Researcher: The target is the lysozyme inhibitor LprI-like N-terminal domain-containing protein from Sphingomonadaceae.

Target sequence: MSLMLMLAAVSVSPDCKNTSVQAELNDCAHSEFLKADRALNAQWKTTLRLFRERSPDDEARLRAAQRAWLTFRDAECEARWPFDLGVSLDKMLHINCLTNLTIERTEMLAELAKDI

Starting nanobody, numbered sequentially: QVQLVESGGGLVQAGGSLRLSCAASGFDFEFSTFYWYRQAPGKEREWVAAIRISIDVMRYADSVKGRFTISRDNAKNTVYLQMNSLKPEDTAVYYCNVYYTEVGSIGEGYWGQGTQVTVSA

All structures and binding effects here are computed, with none tested experimentally.

Is D28G+I55L+R59K expected to increase the nanobody's affinity?

Modeller: No change is expected. Originally, the binder's D28 and R59 form salt bridges with target R67 and E78, while I55 rests against target D74, A75 and E78. Leucine and lysine keep similar chemistry and glycine drops a charge, but the variant's placement is too uncertain to say which contacts survive.

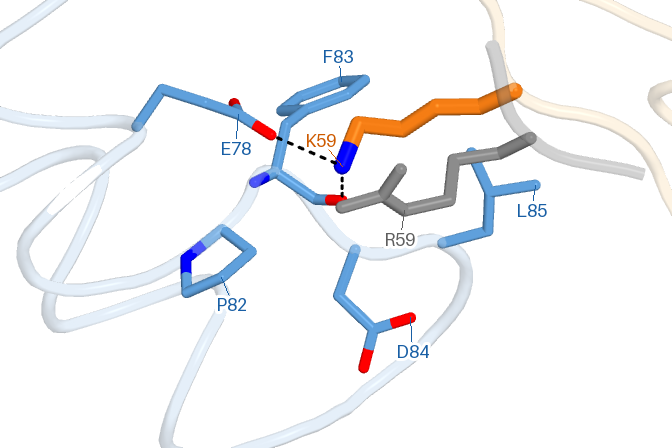
R59K beside target E78, F83 and L85, with the old side chain gray, the new one orange and target residues blue. Only one of the repeated predictions is pictured each time, with dashes for its possible hydrogen bonds; the text goes by what most predictions agree on, which may be fewer bonds.

Researcher: Does F31I+R59D+Y99F gain or lose affinity?

Modeller: It loses predicted affinity, with no reliable pose. F31 in CDR1 lies against target R67 and L70, and Y99 in CDR3 grazes target H30. Aspartate at 59 might repel target E78, though no swap is isolated.

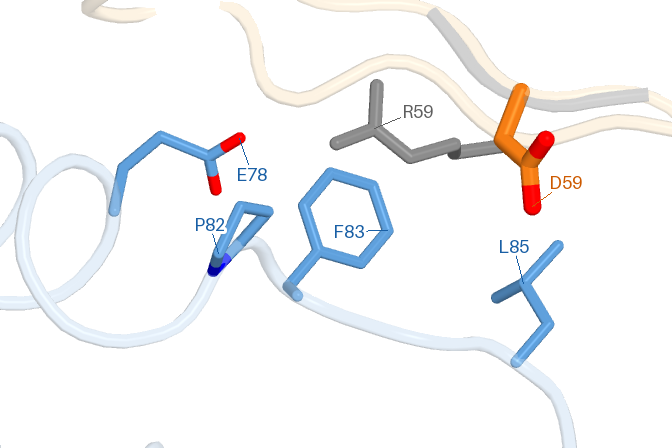
R59D overlaid on the earlier pose, near target E78 and F83.

Researcher: Does F31S alone weaken or strengthen the grip?

Modeller: It weakens the modelled grip. The new arrangement is unclear, but small, polar serine probably cannot replace the ring's packing against target R67 and L70.

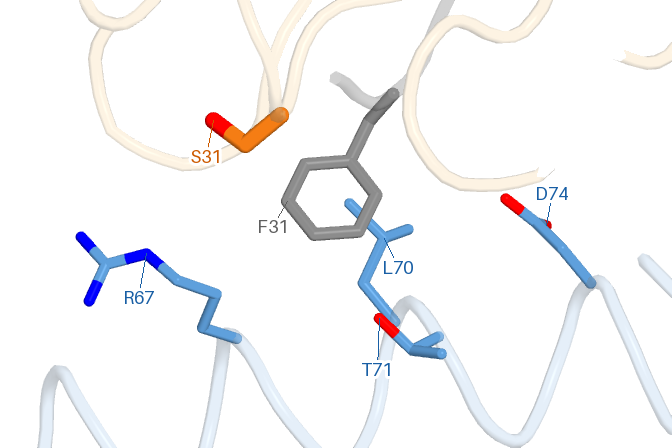
F31S near target R67 and L70.

Researcher: Would ordering R52K give me a better binder?

Modeller: No, an equivalent one is predicted. Like arginine, lysine at this CDR2 position packs against target D74 and F83 and hydrogen-bonds to H94. Either long, positive side chain seems to serve.

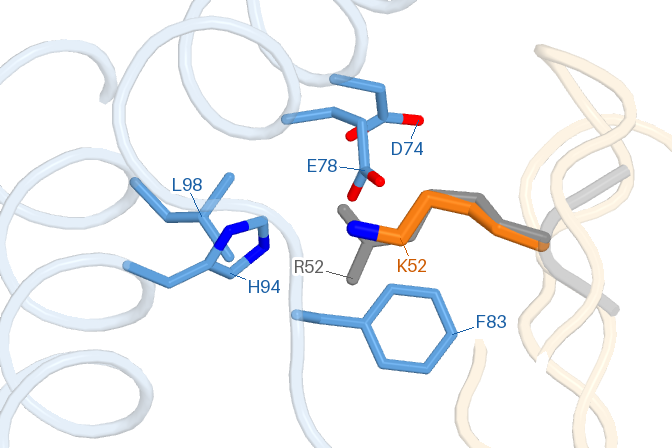
R52K among target D74, F83 and H94.

Researcher: Does D28Y leave binding better or worse?

Modeller: Neither; predicted binding is about equal. Tyrosine cannot make the salt bridge to target R67, suggesting that bridge is dispensable, although the variant's position is uncertain.

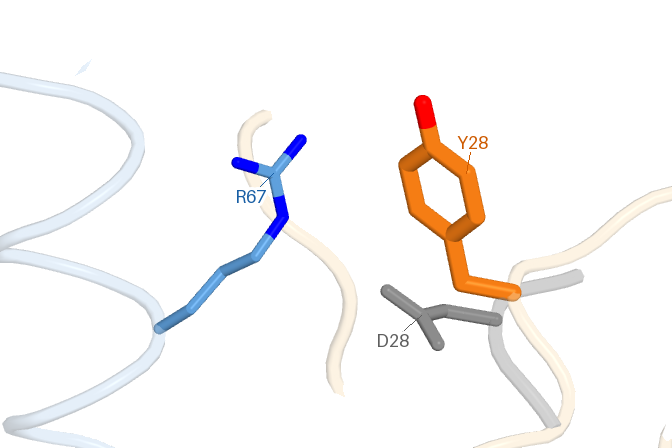
D28Y beside target R67.

Researcher: Following T101P+V103D+S105G, how does the binder compare?

Modeller: It is predicted to bind worse, so we keep the starting design. In CDR3, V103 packs against target W44 and Q66, while T101 and S105 only brush the target. Losing valine's packing or constraining the loop with proline could hurt, but no dependable pose emerges.

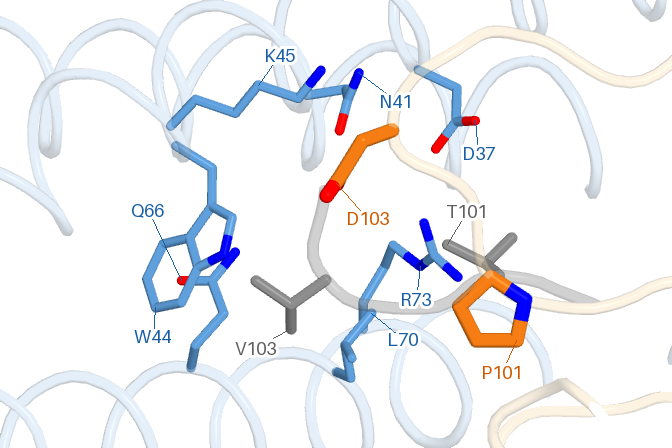
V103D and T101P overlaid on the earlier pose, near target W44, Q66 and L70.

Researcher: Is R52K+V103E+I106G expected to increase affinity?

Modeller: Yes, an increase is expected, making this the best design so far. The binder shifts. K52 keeps target F83 and H94 but leaves D74. Position 103 trades packing on target W44 and Q66 for a backbone hydrogen bond to N41, and 106 loses its faint touch on target D37. R52K alone was neutral, which hints at the CDR3 swaps without proving it.

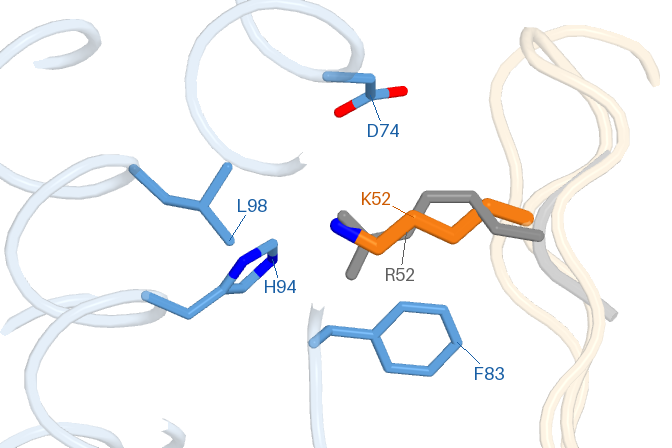
R52K near target D74, F83 and H94.

Researcher: Does adding E108H gain or lose affinity?

Modeller: Neither; computed affinity is conserved, and E108 stays. The glutamate only skims target L5 and L34, and histidine makes no lasting contact as the binder shifts, so there seems little to lose.

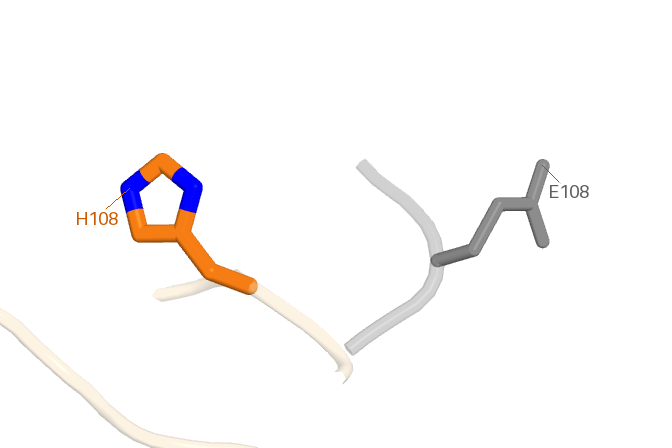
E108H with the old binder overlaid on the new pose and no target residue close enough to draw.

Researcher: Does S54E+E103S+G107I weaken or strengthen the grip?

Modeller: It greatly weakens the predicted grip. S54 in CDR2 hydrogen-bonds to target D74, which glutamate might repel. Serine also removes the charge at 103, and isoleucine adds bulk near target L34. Without a trustworthy pose, the cause stays open.

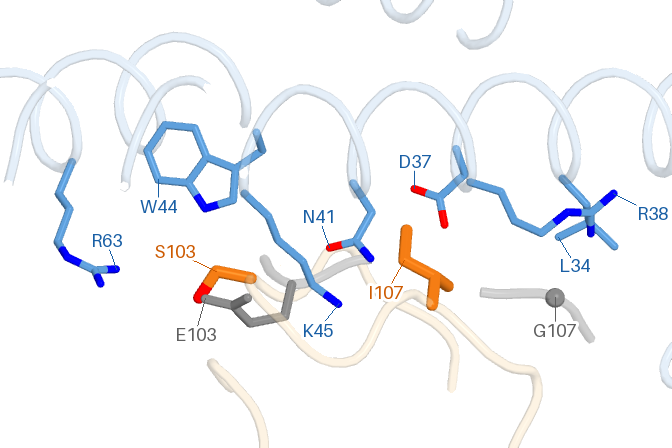
G107I and E103S overlaid on the earlier pose, near target L34, N41 and W44.

Researcher: Would D28S+F31A+G109I give me a better binder?

Modeller: No, a far worse one is predicted, and its placement is unresolved. G109 has no stable contact, and replacing D28 was tolerated earlier. That casts suspicion on losing F31's ring, which now covers target R67, L70 and T71.

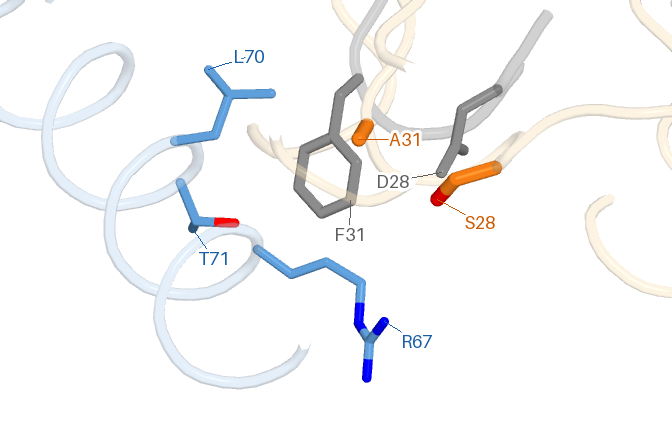
F31A and D28S near target R67, L70 and T71.

Researcher: Does Y99R leave binding better or worse?

Modeller: Far worse, by prediction. Y99 now rests against target H30. Arginine cannot be placed reliably, but a flexible, charged chain may be a poor substitute for that ring.

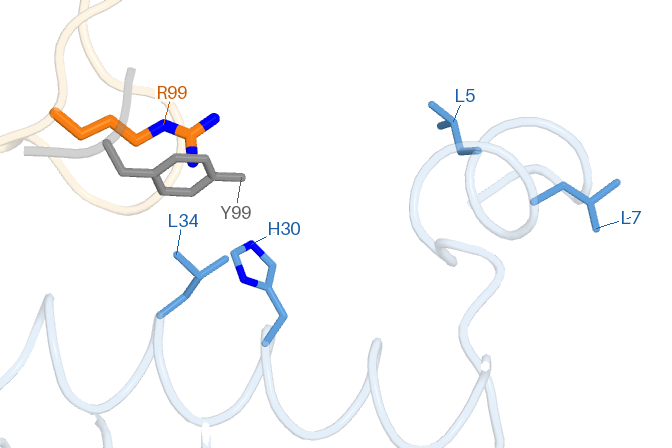
Y99R near target H30 and L34.

Researcher: Following N97F+T101H+G109N, how does it compare with the best design so far?

Modeller: It is expected to bind much worse. N97 just reaches target L5, T101 brushes target D37 and R73, and G109 has no regular partner. Larger residues might disturb CDR3, but these sparse contacts and an uncertain pose don't explain the loss.

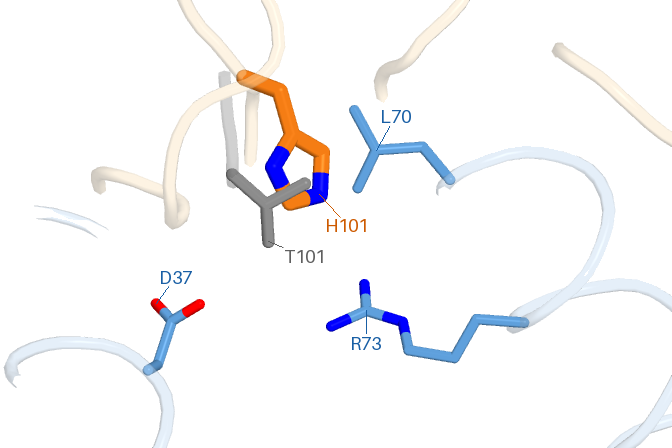
T101H near target D37, L70 and R73.

Researcher: Is F31Y+N97F+E108R expected to increase affinity?

Modeller: No; a large decrease is expected, without a settled pose. Tyrosine adds a hydroxyl to the ring lying on target L70, phenylalanine enlarges 97, and arginine reverses the charge at 108. Their effects cannot be separated.

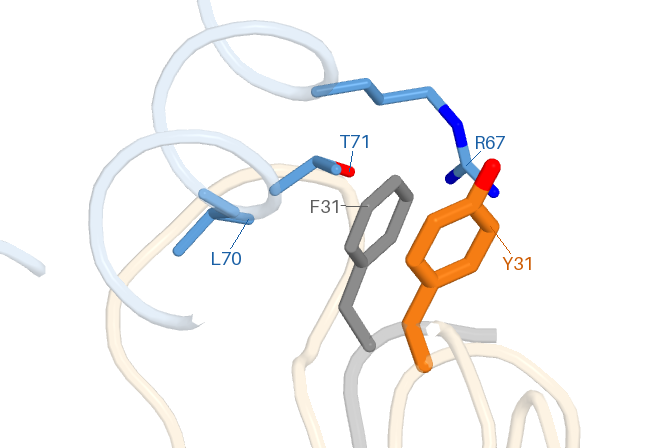
F31Y beside target R67, L70 and T71.

Researcher: Does F31M gain or lose affinity?

Modeller: It loses affinity in the model. Its contacts are uncertain, but methionine is hydrophobic too, so phenylalanine's flat shape probably matters against target R67, L70 and T71.

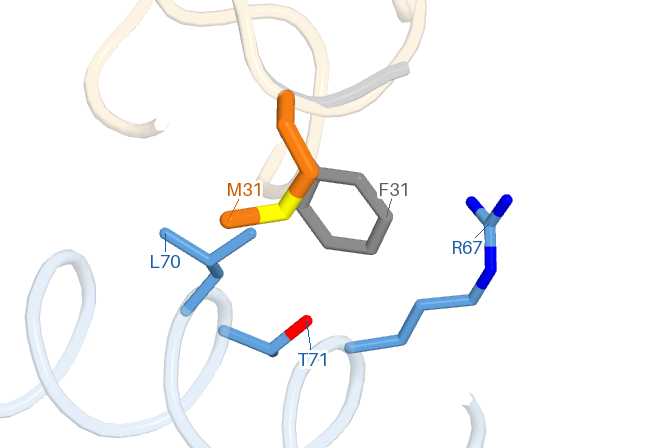
F31M overlaid on the earlier pose, near target R67, L70 and T71.

Researcher: Does G107E weaken or strengthen the grip?

Modeller: It is predicted to weaken it. G107 lightly touches target L34, and a negative charge may be unwelcome beside that leucine, though the modelled placement is unreliable.

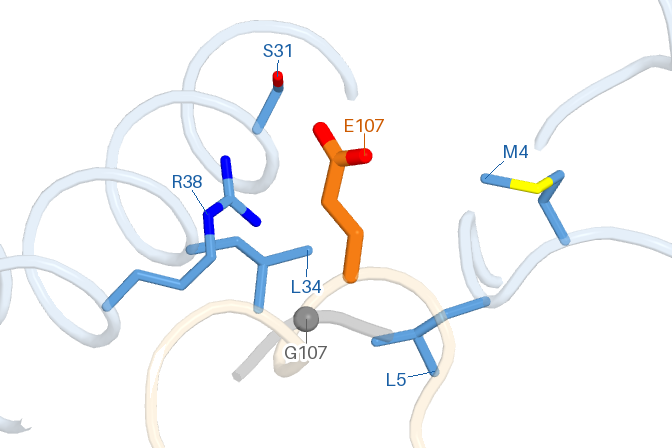
G107E overlaid on the earlier pose, near target L5, L34 and R38.

Researcher: Would F31E+Y35F+Y99N give me a better binder?

Modeller: No, a worse one is expected. It removes the rings lying against target L70 and H30, plus the hydroxyl of Y35, which contacts target L85 from CDR1. The lost rings are plausible causes, but there is no firm pose to check.

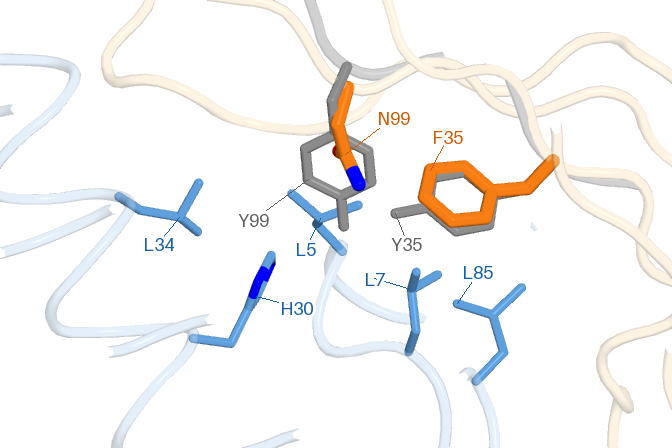
Y99N and Y35F overlaid on the earlier pose, near target H30 and L85.

Researcher: Does S105G leave binding better or worse?

Modeller: Far better, as modelled, and it becomes the best design so far. Serine had no consistent contact, whereas glycine's backbone hydrogen-bonds to target N41. The binder shifts, and its E103 now packs against target W44 and R63, forming a salt bridge with R63. Glycine's flexibility probably lets CDR3 settle against the helices. This swap was also in an earlier losing step, so its companions seem to matter.

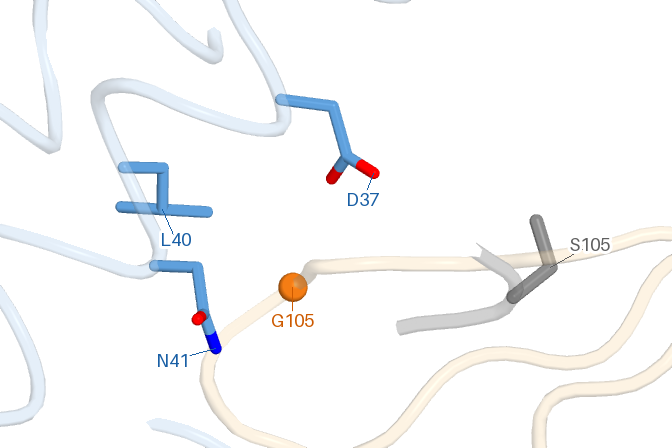
S105G near target D37, L40 and N41, with the old binder overlaid on the new pose.

Researcher: Following Y35V+S54T+G107Y, how does the binder compare?

Modeller: It is predicted to bind better, and all three swaps stay. V35 keeps the contact with target L85. T54 retains the hydrogen bond to target D74 and adds packing on T71 and D74, plausibly through its extra methyl. Y107 preserves glycine's backbone bond to target D37 and adds packing against F33. No single swap can take the credit.

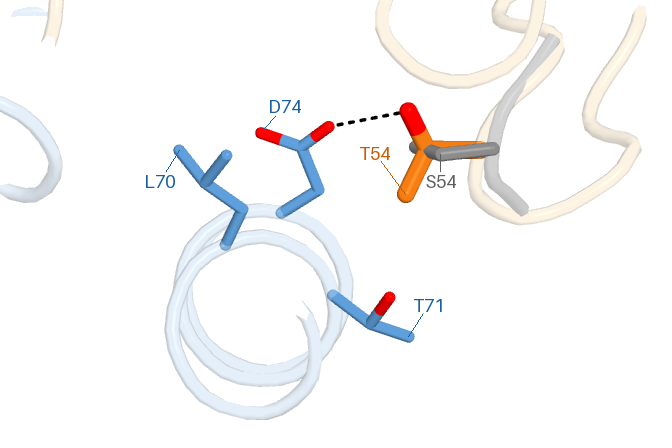
S54T beside target L70, T71 and D74.

Researcher: Which design is best overall?

Modeller: That last one, carrying Y35V+R52K+S54T+V103E+S105G+I106G+G107Y. It is predicted to bind far better than the start, with a confidently modelled interface.

Final sequence: QVQLVESGGGLVQAGGSLRLSCAASGFDFEFSTFVWYRQAPGKEREWVAAIKITIDVMRYADSVKGRFTISRDNAKNTVYLQMNSLKPEDTAVYYCNVYYTEEGGGYEGYWGQGTQVTVSA

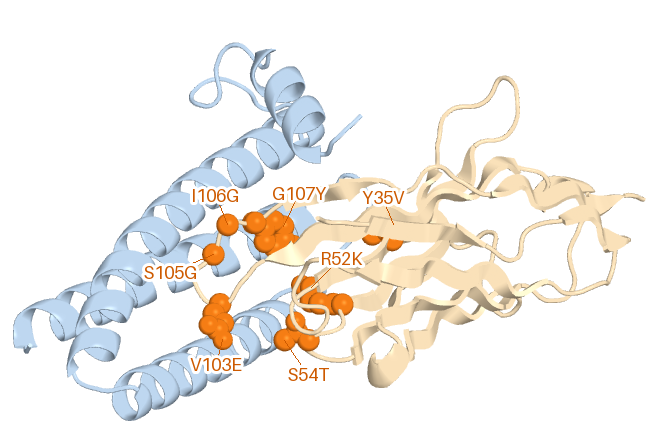
The final complex, with the target pale blue, the binder pale orange and changed side chains as orange spheres.

Researcher: What does this target want from a binder?

Modeller: The predictions favor phenylalanine at binder position 31, against target R67 and L70, and tyrosine at 99. The target's F83 and L85 loop is covered by hydrophobic binder residues V35, W47, A50 and V57. Around the target's acidic D74 and E78, the favored binder has a small hydroxyl side chain at 54, hydrophobic I55, and positive residues at 52 and 59, which reach target H94 and E78 respectively.

In CDR3, the predictions favor glutamate at 103, pairing with target R63 and R67, then glycines at 104 to 106, a stretch whose backbone bonds to target N41 and D37. Tyrosine at 107 adds a ring against target F33.

They argue against replacing F31, arginine at 99 and glutamate at 107. Acidic residues at 54 or 59 and extra bulk at 97, 101 or 109 also look risky, though those appear only in combined swaps.